Mutating a minibinder against a DsbD N-terminal domain protein

The target was a thiol:disulfide interchange protein DsbD N-terminal domain-containing protein from a Saprospiraceae bacterium: MYILIFLFPYFFTSIYVPEFQKSTPVRWSFEIKKINNTEFEILATATIEKGWILYSQFTDDNGPVPTQFVIDEQVVRFEEKTTSMKEFDPLFEVEVIKFKDKAIFSKIIKKSATGKVNGYVTFMTCDGAKCLPPTDVNFNLDIN

The starting design was a 65-residue minibinder: NRELFERLFSMSPEELAEEYPEFMPPPIYPDEIRRYFRSLGLSKEEARAVARYFFLALKEYLKRQ

The predicted pose of the binder on its target:
């Protein structure tokens, strides 16, 4: 669900806020900006509630579900821009790589023929005792 | 127990929810799932893999609701 309250001051920047996420401890937002005539940067930001964590894309896939981005049906590796922590996780009894507070992911892509970028992020979040189910958050961005 | 392990990975999300209703509603407690299957004879690694399978099954189950 989009917030429809105030539409017109923002018509020069494509900012996509996924449907209502009030009840989730991890909230995502996505931006796309022009780098040059052929390349654009996607910036994905996860805001993480105090006490909860998000698992890095590079966490071994033997415990929690690592963060994974898919663009146009292909798994895509993003650059992780914020500091992660490599720690033993007693819930899974394995070493994990995790973020607290905020995680920022970046990917430079080439201009698409349609001017649109469609994808999703799959992620899992836990609070040290319990986890929510792995979840997909869709994003639909316009290259302008 | 290899037989139990293999059977679990052949089960659909709906079958898991019917047979293990205590593990399928969120939130998920990974240590509880691992301990239960360890008590049934699964190895440490097997129980971790089962817990992960329950996470993925729960994801698919919730998408269908």
């Amino acid at each position: 669900m989009y917030i429809l309250i105030f539409l017109f001051p923002y018509f020069f920047t494509s900012i996509y806020v996924p449907e209502f996420q009030k009840s989730t401890p991890v909230r995502w937002s996505f931006e796309i900006k022009k780098i040059n005539n052929t390349e654009f940067e996607i910036l994905a930001t996860a805001t993480i509630e105090k006490g909860w964590i998000l698992y890095s894309q590079f966490t071994d896939d033997n415990g929690p579900v690592p963060t994974q981005f898919v663009i146009d049906e292909q798994v895509v590796r993003f650059e992780e821009k914020t500091t992660s922590m490599k720690e033993f996780d007693p819930l899974f009894e394995v070493e994990v790589i995790k973020f607290k507070d905020k995680a920022i992911f970046s990917k430079i892509i080439k201009k698409s023929a349609t001017g649109k970028v469609n994808g999703y992020v799959t992620f899992m979040t836990c609070d040290g005792a319990k986890c929510l189910p792995p979840t997909d958050v869709n994003f639909n961005l316009d290259i302008n | 127990n290899r037989e139990l392990f293999e059977r679990l990975f052949s089960m659909s999300p709906e079958e898991l929810a019917e047979e293990y209703p205590e593990f399928m509603p969120p939130p998920i407690y990974p240590d509880e799932i691992r301990r239960y299957f360890r008590s049934l004879g699964l190895s440490k690694e097997e129980a971790r893999a089962v817990a992960r399978y329950f996470f993925l099954a729960l994801k698919e189950y919730l998408k269908r609701q």

Nothing was tested at the bench; all structures and effects on binding were computed.

The site combined a hydrophobic surface (target Leu91, Phe92, Met124, Cys131, Pro133 and Pro134) with the acidic target residues Asp61, Glu93 and Asp136. The binder met it with a loop at positions 26 to 29 and with helices 3 and 4. Each variant was made from, and compared with, the best design so far, called the working design.

Scoring Arg48 to Glu with Phe55 to Leu, both in helix 4, suggested far poorer binding. Arg48 had hydrogen-bonded to the target's Phe92 backbone, and Phe55 had rested on target Phe92, Met124 and Pro134. The variant could not be placed reliably. Charge reversal near an acidic surface may have hurt, but neither mutation was isolated.

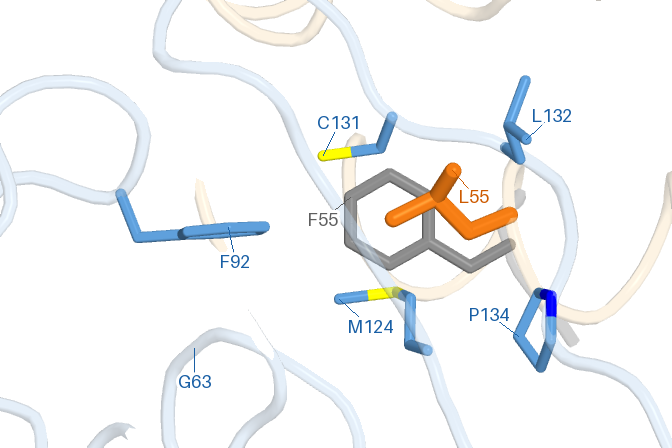
Phe55 to Leu near target Phe92, Met124 and Pro134, with the old side chain gray, the new one orange and target residues blue. Throughout, dashed lines are the polar contacts of just the one model drawn; a bond that most other predictions lack is treated as absent in the text.

With Arg52 to Tyr and Phe55 to Tyr, the binder's engagement was predicted to be impaired. Arg52's salt bridge to target Asp61 disappeared, and the binder sat differently, its Tyr52 hydrogen-bonding to the target's own Tyr55 and its Tyr55 to target Asp89. New hydrogen bonds did not guarantee a better design.

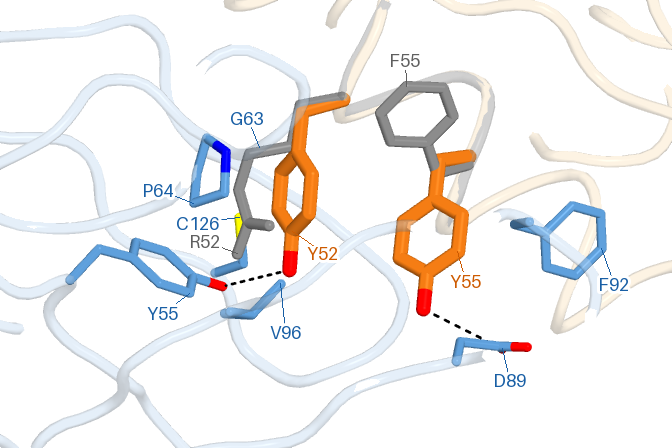
Arg52 to Tyr and Phe55 to Tyr near target Tyr55, Asp89 and Phe92, with the old binder laid onto the new pose.

As a variant of the starting design, Phe55 to Val was a far stronger predicted binder and became the working design. Valine kept the contacts with target Phe92, Met124 and Pro134, while binder Arg48 gained packing against Phe92 and Arg52 a hydrogen bond to the target's Gly63 backbone. The smaller side chain perhaps let helix 4 settle closer.

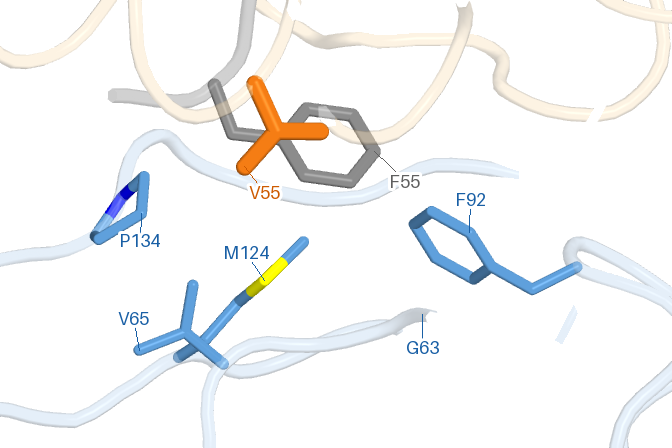
Phe55 to Val beside target Phe92, Met124 and Pro134.

When Pro26 to Asp went into the loop, computed affinity rose, and the mutation was kept. Both residues lay against target Pro133, but binder Ile28 gained packing on target Cys131, as did Arg34 on target Leu91. Removing proline's backbone constraint may have helped the loop fit.

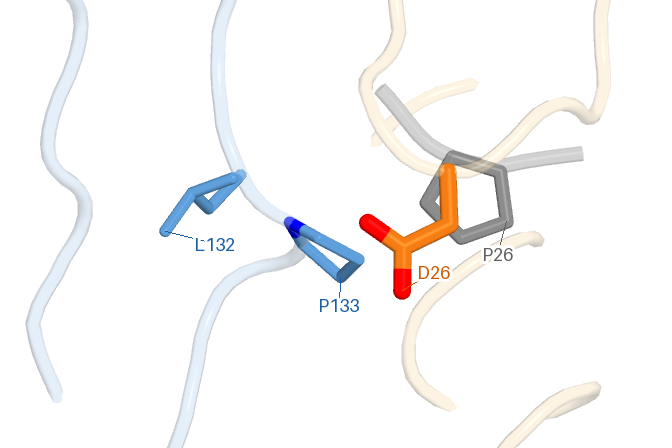
Pro26 to Asp beside target Leu132 and Pro133.

Arg48 to Tyr left the working design the better predicted binder by far. Arginine had hydrogen-bonded to the target's Asn62 backbone and leaned on its Phe92 and Val94. Tyrosine gave no trustworthy complex, possibly because a rigid, neutral ring could not replace a flexible, charged chain.

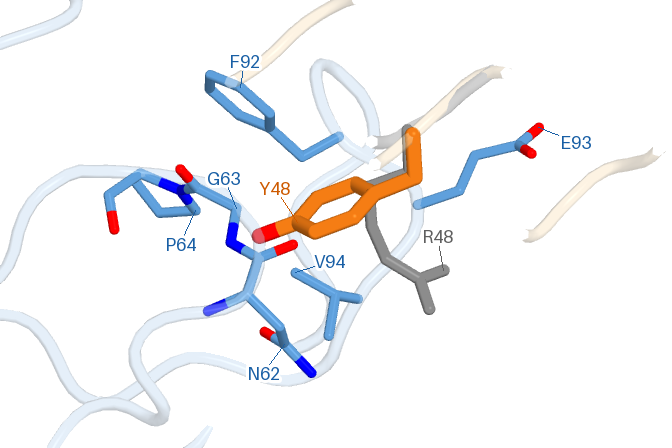
Arg48 to Tyr, laid onto the earlier design's pose, near target Asn62, Phe92 and Val94.

Modelling Ala51 to Lys suggested much poorer binding. This helix 4 alanine had only grazed target Phe92, and with lysine no dependable binding mode emerged. There may have been little room for a long side chain.

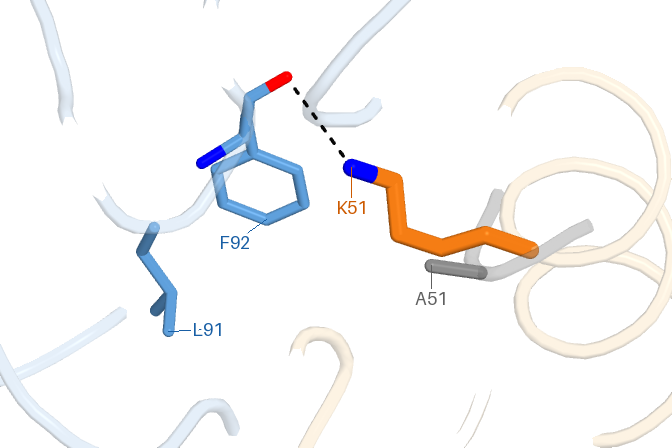
Ala51 to Lys near target Leu91 and Phe92.

Once the binder took on Leu56 to Tyr, its engagement was expected to be greatly impaired. Leucine, in helix 4, had just reached target Val65. Tyrosine packed against it, while binder Arg34 lost its packing on target Leu91. These modest changes did not explain so large a loss.

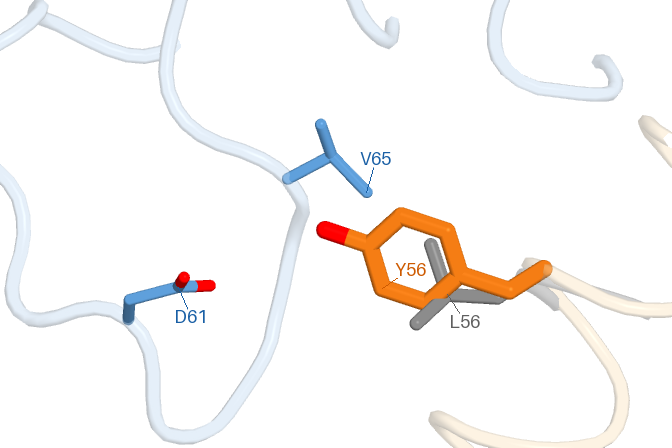
Leu56 to Tyr near target Asp61 and Val65.

The Arg48 to Leu variant was a weaker binder in the model. Leucine still touched target Phe92 but gave up the Asn62 hydrogen bond and the Val94 contact, and a new salt bridge from binder Asp26 to target Lys22 did not compensate. Hydrophobic contact apparently supplied only part of what arginine offered.

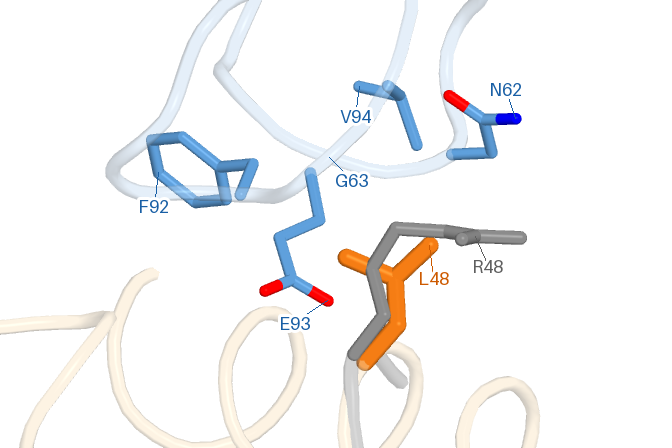
Arg48 to Leu near target Asn62, Phe92 and Val94.

When Arg52 to Met was introduced, predicted affinity fell sharply. Arginine had lain along target Asp61, Asn62 and Gly63, forming a salt bridge with Asp61, whereas methionine reached only Asn62. The backbone hydrogen bond between binder Asp31 and target Leu91 also went. This acidic loop seemed to favor a positive partner.

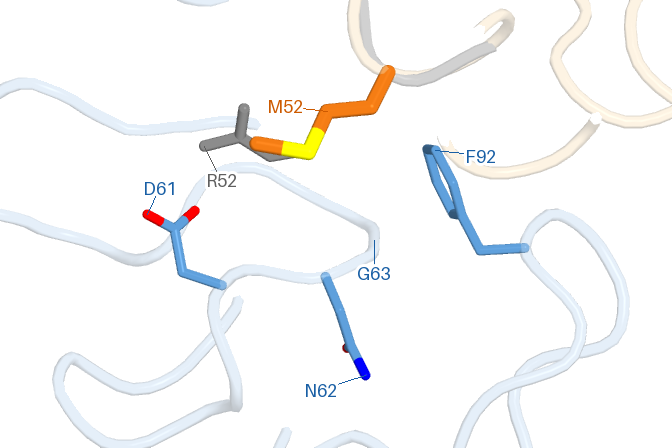
Arg52 to Met beside target Asp61, Asn62 and Gly63.

Against Pro30 to Phe, the working design was computed to bind far better. Proline, in helix 3, had nestled among target Leu91, Phe92 and Cys131. With phenylalanine the binder's placement became uncertain, suggesting that the ring was too large for this spot.

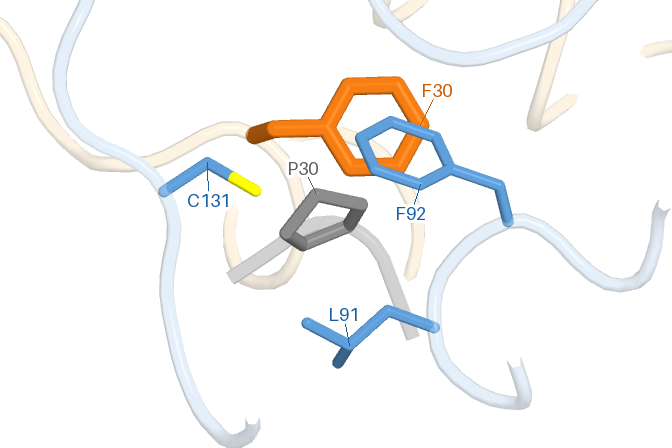
Pro30 to Phe among target Leu91, Phe92 and Cys131.

Predictions for Tyr29 to Ser with Ala51 to Leu pointed to much poorer binding. Serine lost tyrosine's packing on target Lys130 and merely skimmed target Ala129. Leucine pressed on target Phe92, while binder Asp31 and Arg34 lost contacts with neighboring Leu91. Lost loop packing, crowding or both could have been responsible.

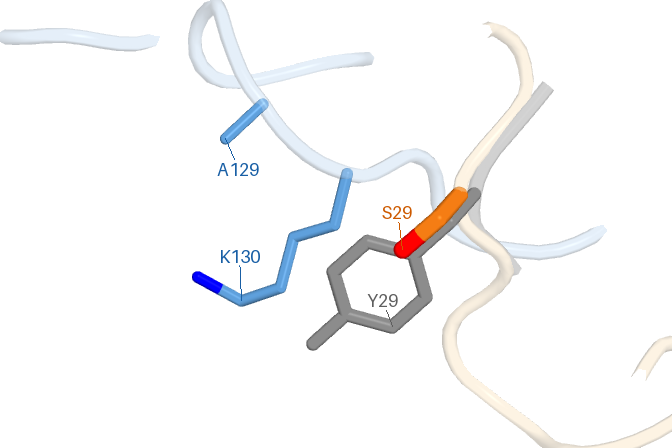
Tyr29 to Ser beside target Ala129 and Lys130.

With Arg34 to Asn and Leu56 to His, modelled engagement was severely impaired. From helix 3, Arg34 had formed a salt bridge with target Glu93 and hydrogen bonds to the target's Pro90 and Leu91 backbones. The shorter asparagine held no lasting contact, and histidine only brushed target Asp61 and Val65. Losing the arginine's network was a plausible cause, although position 56 had also been sensitive alone.

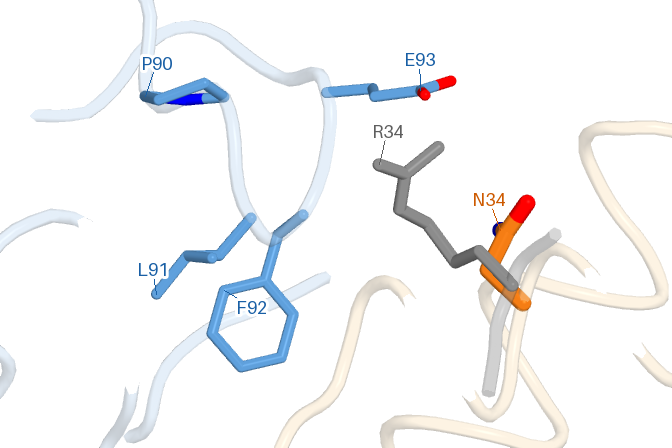
Arg34 to Asn near target Pro90, Leu91, Phe92 and Glu93.

As a variant of the working design, Ala51 to His was a far weaker predicted binder. Histidine made fuller contact with target Phe92 than alanine had, but despite gains elsewhere, binder Asp31 and Arg34 lost hydrogen bonds to target Leu91 and Pro90, respectively. Every variant that enlarged position 51 fared badly, consistent with bulk there disturbing how helix 3 sat.

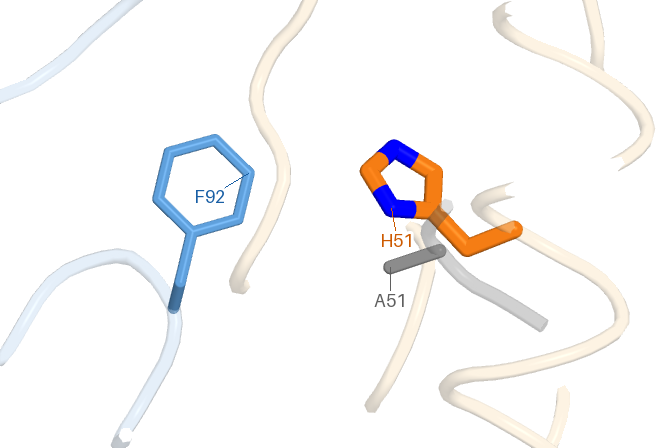
Ala51 to His beside target Phe92.

When Pro25 to Gly and Lys59 to Tyr went in together, predicted affinity rose, and both joined the working design. Lys59, in helix 4, had touched target Pro134 and formed a salt bridge with Asp136. Tyrosine spread across target Thr122, Pro134, Thr135 and Asp136, hydrogen-bonding to that aspartate. Glycine lightly touched target Pro133, where Pro25 had made no stable contact. Binder Arg34 lost some packing, and Arg48 its bond to target Asn62. Tyrosine's broad contact may have outweighed these losses, but credit belonged to the pair.

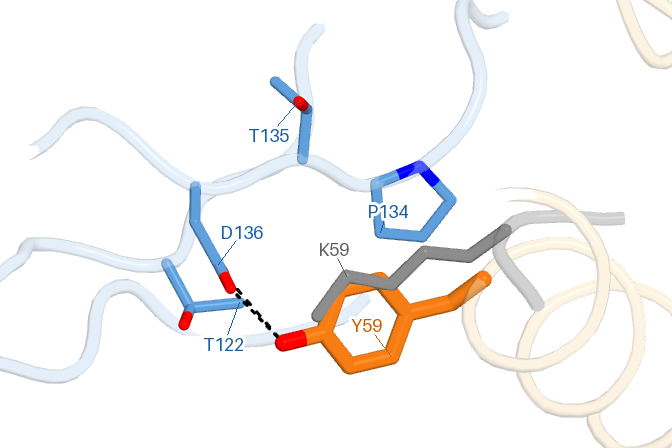
Lys59 to Tyr beside target Thr122, Pro134, Thr135 and Asp136.

Tyr59 to Leu left the working design ahead in predicted binding. Leucine retained target Thr122, Pro134 and Thr135 but neither touched nor hydrogen-bonded to Asp136, which paired with binder Lys63 instead. Tyrosine's reach and hydroxyl therefore appeared useful.

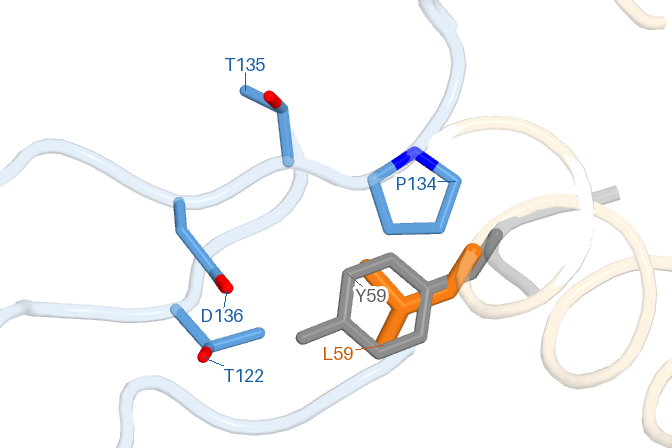
Tyr59 to Leu near target Thr122, Pro134, Thr135 and Asp136.

Scoring Pro30 to Leu suggested roughly unchanged binding, and the mutation was not kept. Leucine held target Leu91 and Phe92 but not Cys131. Binder Asp31 lost its hold on target Leu91 and Val55 its contact with Phe92, while Arg52 gained a hydrogen bond to the target's Gly63 backbone. The position seemed to tolerate an aliphatic replacement better than an aromatic one.

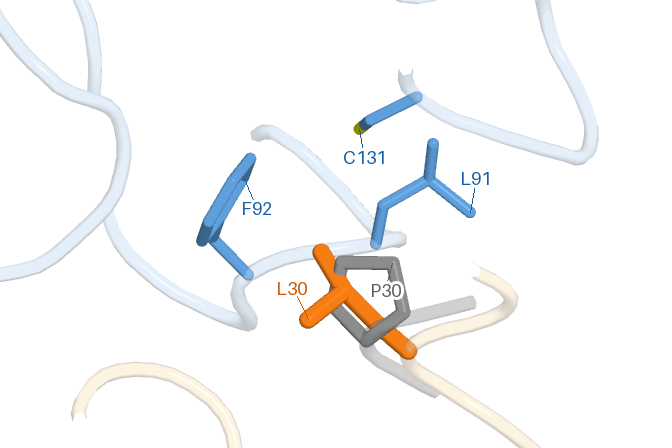
Pro30 to Leu among target Leu91, Phe92 and Cys131.

The best design overall carried Pro25 to Gly, Pro26 to Asp, Phe55 to Val and Lys59 to Tyr. It had a confidently modelled interface and was predicted to bind far better than the start: NRELFERLFSMSPEELAEEYPEFMGDPIYPDEIRRYFRSLGLSKEEARAVARYFVLALYEYLKRQ

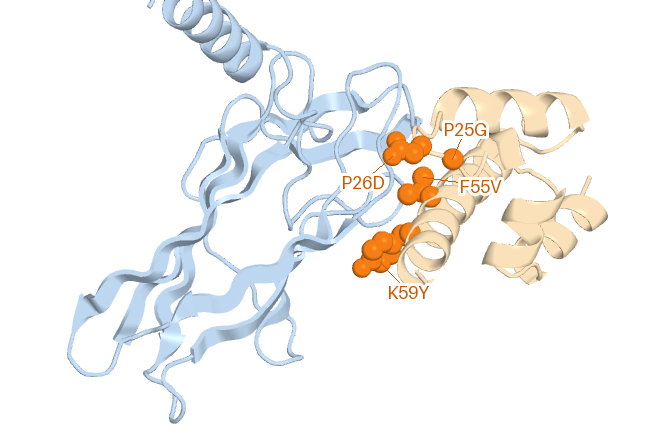
The final complex, with the target pale blue, the binder pale orange and side chains that differ from the start as orange spheres.

Against this target, the predictions favored compact hydrophobic residues around target Phe92: valine at binder position 55, alanine at 51, and proline or leucine at 30. Around these they favored arginines at 34 and 48, by target Glu93, and at 52, paired with target Asp61. Tyrosine suited position 59, offering both packing and a hydrogen bond to target Asp136. The preferred loop carried Asp26 and, less certainly, Gly25, with Ile28 bonded backbone to backbone with target Cys131 and Tyr29 against target Lys130, while binder Leu58 and Leu62 covered target Pro133. The predictions argued against replacing the three arginines, enlarging Ala51, or placing aromatic rings at binder positions 30, 55 and 56.